# A nanobody against the CheW-like domain of CheAY

We began with a nanobody of 121 residues, modelled with all three of its CDR loops resting on a surface made mostly of strands and loops. That surface belonged to our target, the CheW-like domain of the sensor histidine kinase CheAY from Helicobacter pylori.

Target: IIQALLVGVQEEYYAIPLSSVLETVRISQDEIYTVDGKSVLRLRDEVLSLVRLSDIFKVDAILESNSDVYVVIIGLADQKIGVIVDYLIGQEEVVIKSLGYYLKNTRGIAGATVRGDGKITLIVDVGAMMDMAKS

Starting design: QVQLQESGGGLVQPGGSLRLSCAASGFLVSRKQVSWVRQAPGEGREWVSSILGPLDLPWYADSVKGRFTIARDNVKNTLYLLMDSLKSDDTAVYYCAKEKASRGYNNEKYWGQGTQVTVSS

Predicted starting complex, target first:
Amino acid sequence: IIQALLVGVQEEYYAIPLSSVLETVRISQDEIYTVDGKSVLRLRDEVLSLVRLSDIFKVDAILESNSDVYVVIIGLADQKIGVIVDYLIGQEEVVIKSLGYYLKNTRGIAGATVRGDGKITLIVDVGAMMDMAKS
Amino acid sequence: QVQLQESGGGLVQPGGSLRLSCAASGFLVSRKQVSWVRQAPGEGREWVSSILGPLDLPWYADSVKGRFTIARDNVKNTLYLLMDSLKSDDTAVYYCAKEKASRGYNNEKYWGQGTQVTVSS
């Protein structure tokens, strides 16, 4: 059982372990800059590397360029990144159902949970996400 | 346009077996999350089983675990529910469902018309 921030990309839900979440900010797409082919955000005298959660797990989504998005700032050790998502759902206590060897070849997923209405939510592996952001 | 059409329901004796089908169009069952949900007369909807298409990974409600199997045929774009060891408590209209894009904690879904399963002697 963990506390998690539930976020959404299109019709899919993801859970980010709350212990890794530093803050969330709402921004417009115009605040996202590109430096050497990588998305960045200037936040309070820092330049923060960004990844889109849709890019990590999907490749064919077409997002509206004028929509506001949310950035979930996550940290591990001395590193932090911003994760771009379509919307925030809320904080929730989730029961991780370990998928064990079913997920050992699926990078970026630490586990899964299912809601009472049957909606499956994928639990993000923060360490793997940090590694993907640097690639 | 997302469309879902259930079939395969019927009358069956306790302990019997039944296979439900859900023909899908407007999306691929291999790429999306799809579910079976049931509703007994006068009751609310009860989640039965879900499968996450890209991982081919099923989940089941405790009430049906070990007795029901969710499956799919990606070529026919069809979802199945194989029901064994049926009990009178399984009597319900069974729906297949697909999630809609939505904000917040809600259960907006695309639904089919449902198929009746009746378990009685």
């Amino acid at each position: 059982i963990i506390q998690a921030l539930l976020v959404g990309v299109q019709e899919e839900y993801y859970a980010i372990p709350l212990s890794s979440v530093l803050e969330t900010v709402r921004i417009s797409q115009d605040e996202i800059y590109t430096v050497d082919g990588k998305s960045v955000l200037r936040l309070r005298d820092e330049v923060l590397s960004l990844v889109r959660l849709s890019d990590i797990f999907k490749v064919d989504a077409i997002l509206e360029s004028n929509s506001d998005v949310y950035v979930v700032i996550i940290g591990l050790a001395d590193q932090k990144i911003g994760v771009i998502v379509d919307y925030l759902i809320g904080q929730e206590e989730v029961v991780i159902k370990s998928l064990g060897y079913y997920l050992k070849n699926t990078r970026g997923i630490a586990g899964a949970t299912v809601r009472g209405d049957g909606k499956i939510t994928l639990i993000v592996d923060v360490g793997a996400m940090m590694d993907m952001a640097k690639s | 346009q997302v469309q879902l059409q259930e079939s395969g329901g019927g009358l069956v004796q306790p302990g019997g077996s039944l296979r439900l089908s859900c023909a899908a169009s407007g999306f691929l069952v291999s790429r999306k999350q799809v579910s079976w949900v049931r509703q007994a007369p006068g009751e609310g909807r009860e989640w039965v089983s879900s499968i996450l298409g890209p991982l081919d990974l099923p989940w089941y409600a405790d009430s049906v675990k070990g007795r029901f199997t969710i499956a799919r045929d990606n070529v026919k774009n069809t979802l199945y529910l194989l029901m064994d060891s049926l009990k009178s408590d399984d009597t319900a209209v069974y729906y297949c469902a697909k999630e809609k894009a939505s904000r917040g904690y809600n259960n907006e879904k695309y639904w089919g018309q449902g198929t009746q399963v009746t378990v009685s002697s």

Numbering ran sequentially along each chain, with no antibody scheme. The binder's Arg31, Lys32 and Lys98 formed salt bridges with an acidic patch at target Glu11 and Asp60. Its Trp47, Leu52 and Trp59 covered a hydrophobic patch around target Val114, Ile120 and Leu122. Every structure and binding outcome here was computed, not measured.

## K109Y

We flagged K109Y as probably a looser binder than the start. In CDR3, Lys109 had only grazed target Asp117, and with tyrosine there the complex could not be modelled reliably. So faint a contact did not explain the decline, and we kept the start.

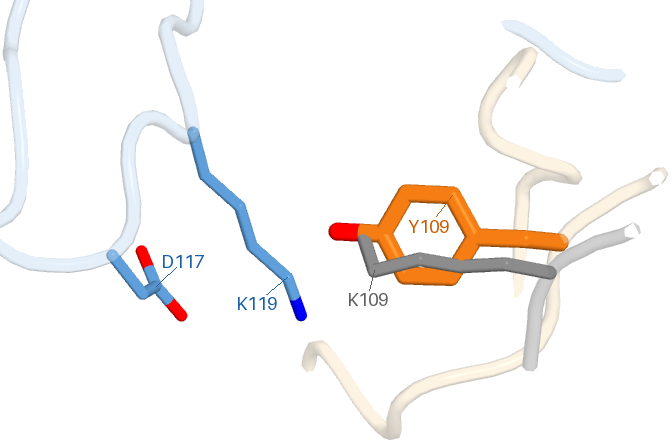
K109Y near target Asp117 and Lys119, with the old side chain gray, the new one orange and target residues blue. Dashes in these pictures mark polar contacts in a single prediction; a bond that most other predictions lack is treated as absent in the text.

## K32R

The K32R mutant was expected to bind less tightly than the start. Lys32, in CDR1, had rested against target Glu11 and formed a salt bridge with it. Arginine preserved the charge but gave no dependable pose, which suggested that charge alone was not enough in this background.

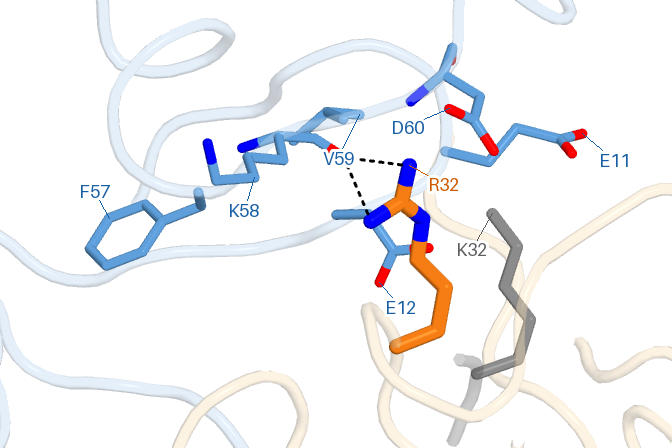
K32R beside target Glu11, Glu12 and Asp60.

## R103F

Think of R103F as a predicted downgrade to binding. Arg103, in CDR3, had leaned on target Tyr87. A phenyl ring could in principle have done likewise, though without charge or hydrogen bonds, but no trustworthy pose emerged to show what changed.

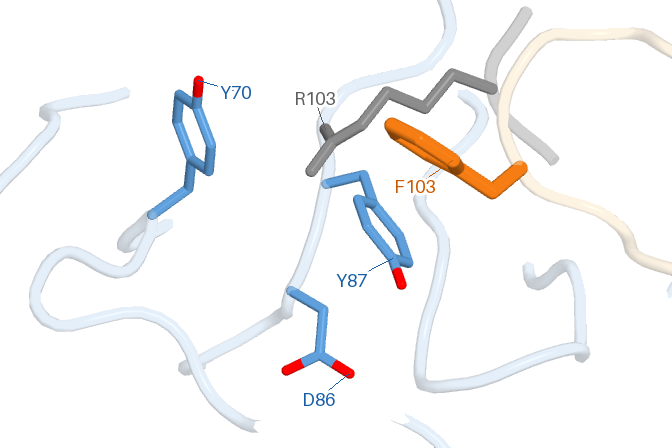
R103F with target Tyr70, Asp86 and Tyr87.

## Q33Y

Mutant Q33Y was predicted to preserve affinity. In CDR1, Gln33 had touched target Lys119 and Ile120 and hydrogen-bonded to the Ile120 backbone. Tyrosine stayed against Ile120 and bonded to the backbone of target Gly118, while binder Ser50 lost its own bond there. It looked like an even trade, and we stayed with the start.

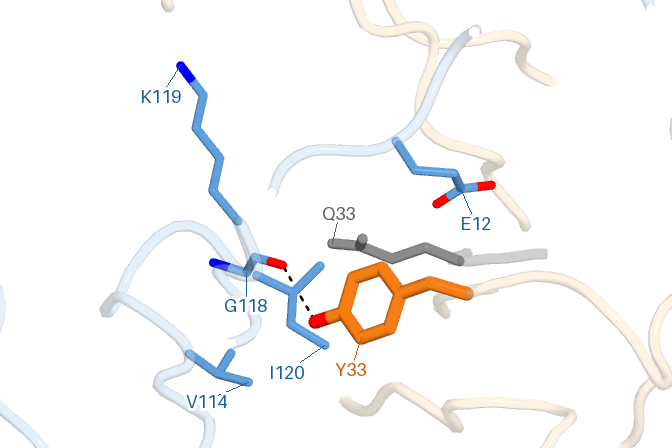
Q33Y among target Gly118, Lys119 and Ile120.

## K32N

With K32N in place, the target was predicted to be engaged less well than by the start. Short, neutral asparagine could not reproduce the lysine's salt bridge to target Glu11. That may have contributed, but there was no reliable pose to check, and arginine had fallen short even with its charge.

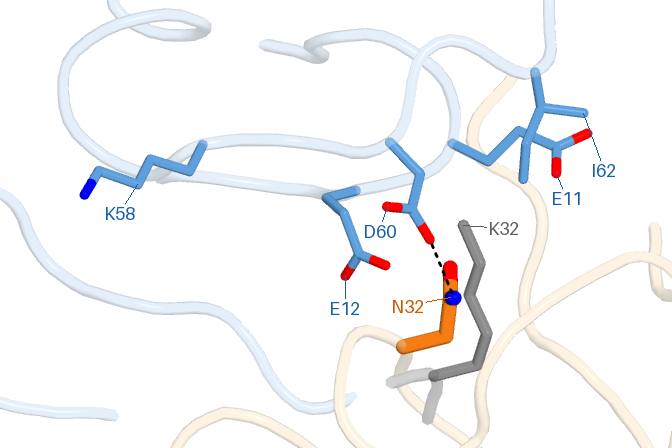
K32N near target Glu11, Glu12 and Asp60.

## I51Y

We flagged I51Y as probably far tighter than the start, and it became the best design so far. Yet isoleucine and tyrosine at this CDR2 position both merely brushed target Ile120. Elsewhere, binder Lys32 gained a hydrogen bond to target Gln10, while contacts with target Leu99 and Tyr13 were lost. None of this explained so large a gain; perhaps the ring helped shape the loop.

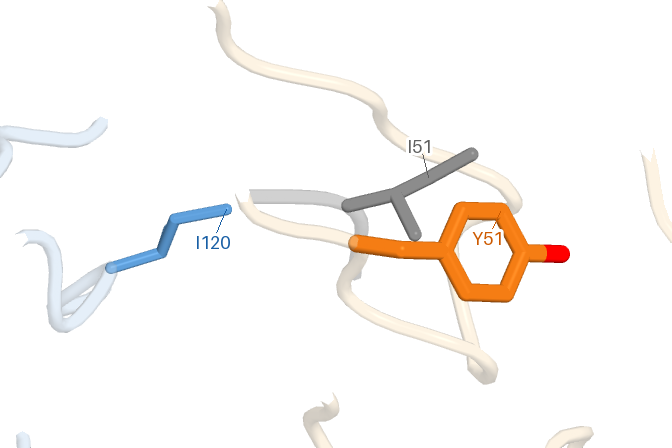
I51Y with target Ile120.

## P54R

The P54R mutant was expected to bind more tightly than the I51Y design, and we carried it forward too. Pro54, in CDR2, had made no lasting contact. Arginine reached the target to form a salt bridge with Glu12, hydrogen-bond to Tyr14 and the Phe57 backbone, and lie against Val59. A long, positive side chain with several hydrogen-bond donors apparently suited this acidic, polar site.

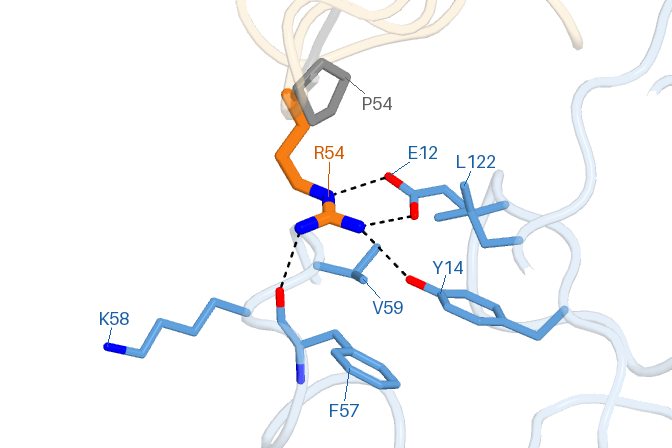
P54R among target Glu12, Tyr14, Phe57 and Val59.

## P58F+G104F

Think of P58F+G104F as neutral for predicted binding. In CDR2, Pro58 had rested on target Tyr102, whereas phenylalanine found no steady partner. In CDR3, position 104 only skimmed target Tyr87 before and after. Neither ring found real packing on the target, and we kept neither.

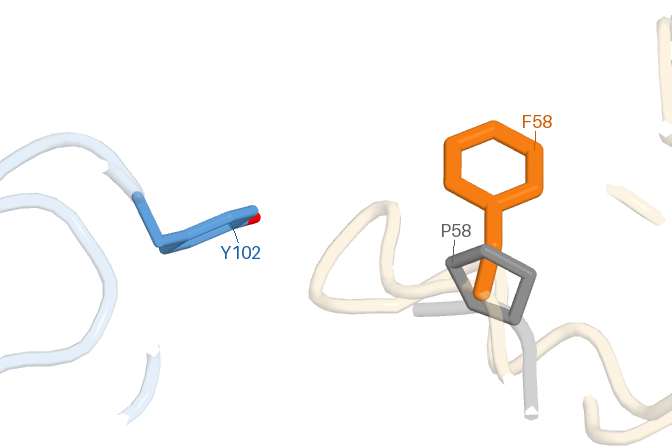
P58F with target Tyr102.

## K32R+N107P

Mutant K32R+N107P was predicted to lower affinity slightly. Binder Arg32 kept the salt bridges that lysine by now made to target Glu11 and Asp60, and added packing against Ile62. In CDR3, Pro107 gave up the asparagine's glancing contact with target Asp117 and Lys119. We could not assign the small loss to either mutation, and set the pair aside.

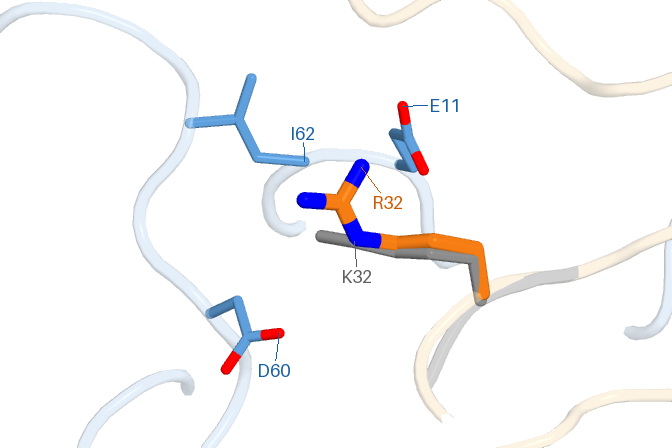
K32R with target Glu11, Asp60 and Ile62.

## P58M

With P58M in place, modelled binding was worse than for the best design so far. Methionine lost the proline's contact with target Tyr102, and nearby binder Leu55 left target Thr106 for Asn105. Phenylalanine had also lost Tyr102, in a pair that came out even, so that contact alone was an incomplete explanation.

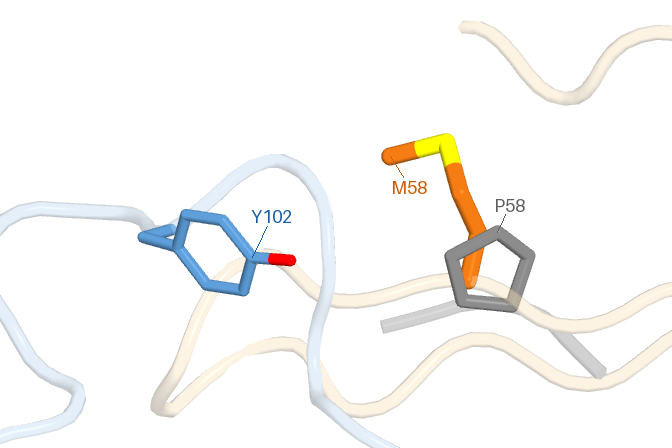
P58M with target Tyr102.

## Y51I+P58L

We flagged Y51I+P58L as probably looser than the best design so far. Binder Leu58 traded target Tyr102 for packing against Tyr101 and a backbone hydrogen bond with Gly100, while position 51 still hardly reached target Ile120. Undoing I51Y was a plausible cause, given its earlier effect, but this pair did not isolate it.

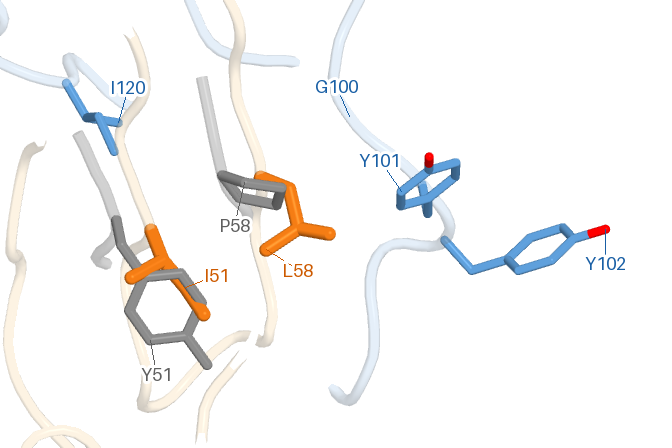
Y51I+P58L with target Gly100, Tyr101, Tyr102 and Ile120.

## S50H

The S50H mutant was expected to bind less tightly than the best design so far. Ser50, in CDR2, had hydrogen-bonded to the backbone of target Gly118 and touched Ile120. Histidine pressed against both without that bond, and binder Gln33 lost its bonds to the same stretch of backbone. The ring probably crowded a spot suited to a small hydroxyl.

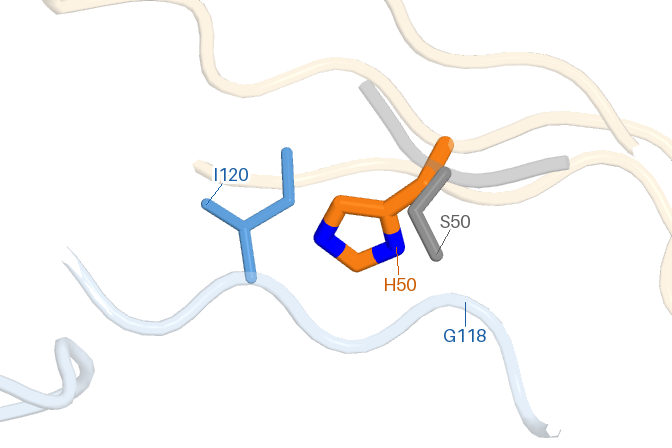
S50H beside target Gly118 and Ile120.

## Q33L

Think of Q33L as a neutral mutation for predicted binding. Leucine gave up the glutamine's hydrogen bonds to the backbone of target Gly118 and Ile120 but stayed packed against Ile120, and binder Asp56 gained a salt bridge to target Lys104. As with tyrosine, the packing seemed to matter more than any particular bond. We retained glutamine.

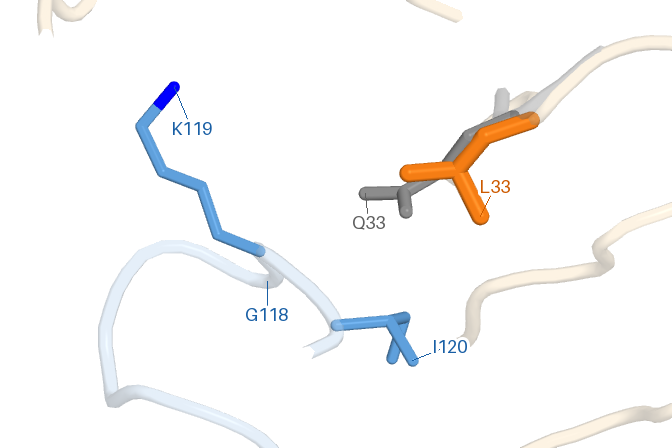
Q33L with target Gly118, Lys119 and Ile120.

## S50Y+S102L

Mutant S50Y+S102L was computed to lower affinity. Binder Tyr50 spread over target Val114, Gly118 and Ile120 but lacked the serine's hydrogen bond, and framework Trp47 lost its hold on Val114. In CDR3, Leu102 remained at the fringe, near target Leu63. The result echoed S50H, although the second mutation could have contributed.

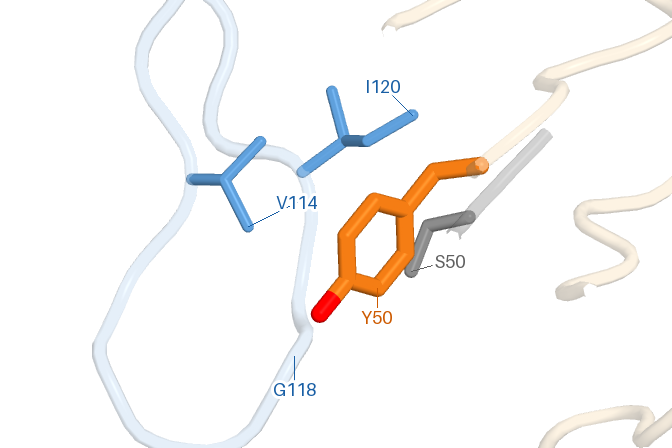
S50Y with target Val114, Gly118 and Ile120.

## K32R+K109Y

With K32R+K109Y in place, the target was predicted to be engaged better than by the best design so far, and both mutations joined I51Y and P54R. Binder Arg32 kept the salt bridges to target Glu11 and Asp60 and added packing against Ile62. Binder Lys109 had by now sat close to target Lys119, and tyrosine removed that pairing of like charges while making only light contact. Binder Arg103 also gained a salt bridge to target Asp86.

Remember that each mutation alone had ranked worse on the starting design. Their value apparently depended on each other, on the altered CDR2, or on both.

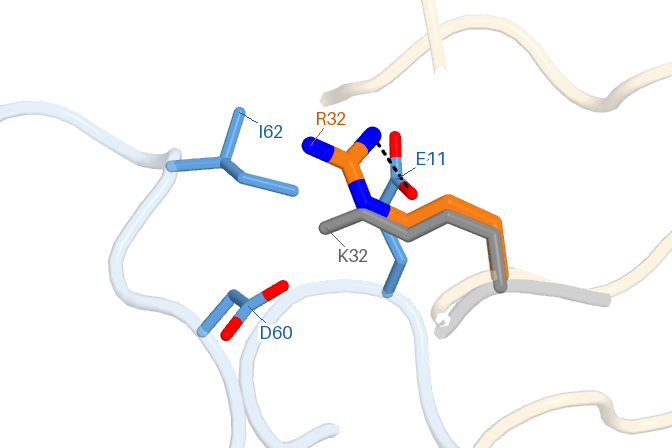
K32R beside target Glu11, Asp60 and Ile62.

## Q33D

We flagged Q33D as probably far looser than the new best design. Aspartate lost the bond to target Gly118 and scarcely reached Ile120. The binder shifted, and its Arg32 parted from target Glu11 and Ile62. Since tyrosine and leucine had been tolerated, the likely trouble was a side chain too short to pack, carrying negative charge near an acidic patch.

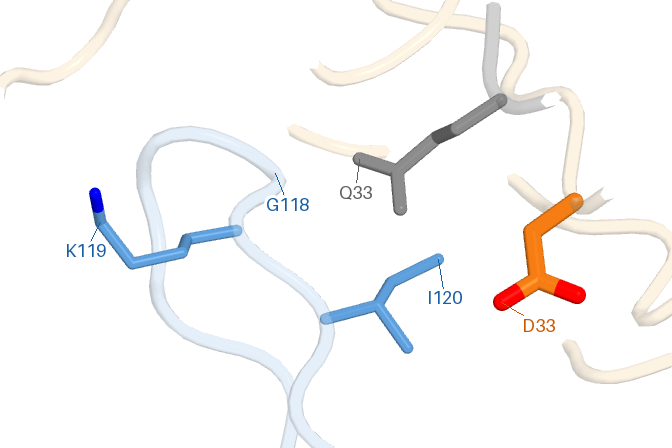
Q33D with target Gly118, Lys119 and Ile120.

## A101S+R103G

The A101S+R103G mutant was expected to bind less tightly than the best design so far. In CDR3, Ser101 kept the alanine's contact with target Glu11 and added a hydrogen bond. Glycine, however, gave up the arginine's packing against target Leu63 and Asn66, its bond to the Glu64 backbone and its salt bridge with Asp86. Those losses plausibly outweighed the gain, though neither mutation was tried alone.

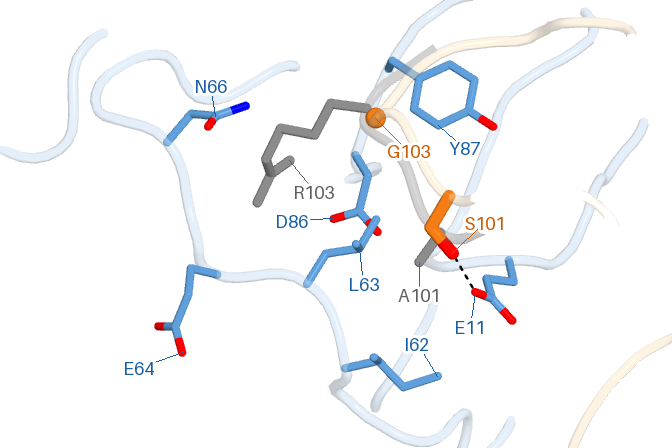
A101S+R103G with target Glu11, Leu63, Glu64, Asn66 and Asp86.

## R32V+R54I

Think of R32V+R54I as a large predicted downgrade. The two binder arginines had supplied salt bridges to target Glu11, Glu12 and Asp60, which valine and isoleucine could not form. Losing that charge pairing was a reasonable explanation, but the mutant could not be placed with confidence, and each mutation's share remained unknown.

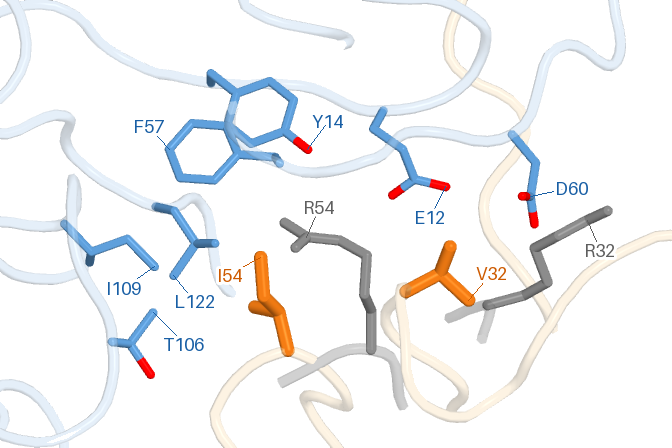
R32V+R54I with target Glu12, Tyr14, Phe57 and Asp60.

## Q33S+R54Y

Mutant Q33S+R54Y was predicted to lower affinity sharply. Serine offered less than glutamine to lay against target Ile120, and tyrosine lacked the arginine's charge for target Glu12. Either could have mattered, and no dependable structure was available to inspect.

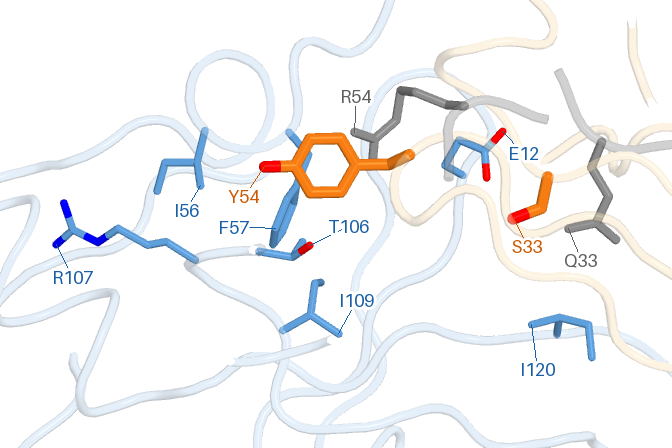
Q33S+R54Y with target Glu12, Phe57 and Ile120.

## K32R+I51Y+P54R+K109Y

The best design overall carried these four mutations. Its predicted binding ranked far above that of the start, and its interface was modelled with confidence.

Final design: QVQLQESGGGLVQPGGSLRLSCAASGFLVSRRQVSWVRQAPGEGREWVSSYLGRLDLPWYADSVKGRFTIARDNVKNTLYLLMDSLKSDDTAVYYCAKEKASRGYNNEYYWGQGTQVTVSS

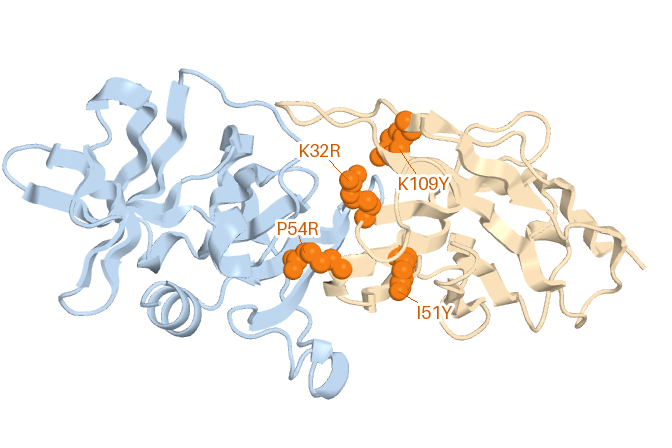
The whole final complex, with the target pale blue, the binder pale orange and the side chains that differ from the start as orange spheres.

So what did this target want? The predictions favored long, positive side chains facing its acidic residues: binder Arg31, Arg32 and Lys98 around target Glu11 and Asp60, Arg54 at target Glu12, and Arg103 at target Asp86. Alongside them, binder Trp47, Leu52 and Trp59 covered the hydrophobic patch, and Tyr105 lay against target Tyr13, Ile89, Arg115 and Lys119, although those binder positions were never varied.

Near target Gly118 and Ile120, the predictions favored a small hydrogen-bonding serine at binder position 50 and an uncharged side chain large enough to pack at 33. They also favored tyrosine at 51, for reasons the contacts did not reveal, and tyrosine at 109 when it came with Arg32 and the altered CDR2. Nothing tried improved on proline at 58. The changes to avoid, on these predictions, were bulk at 50, aspartate at 33, and those that stripped the positive side chains from 32, 54 or 103.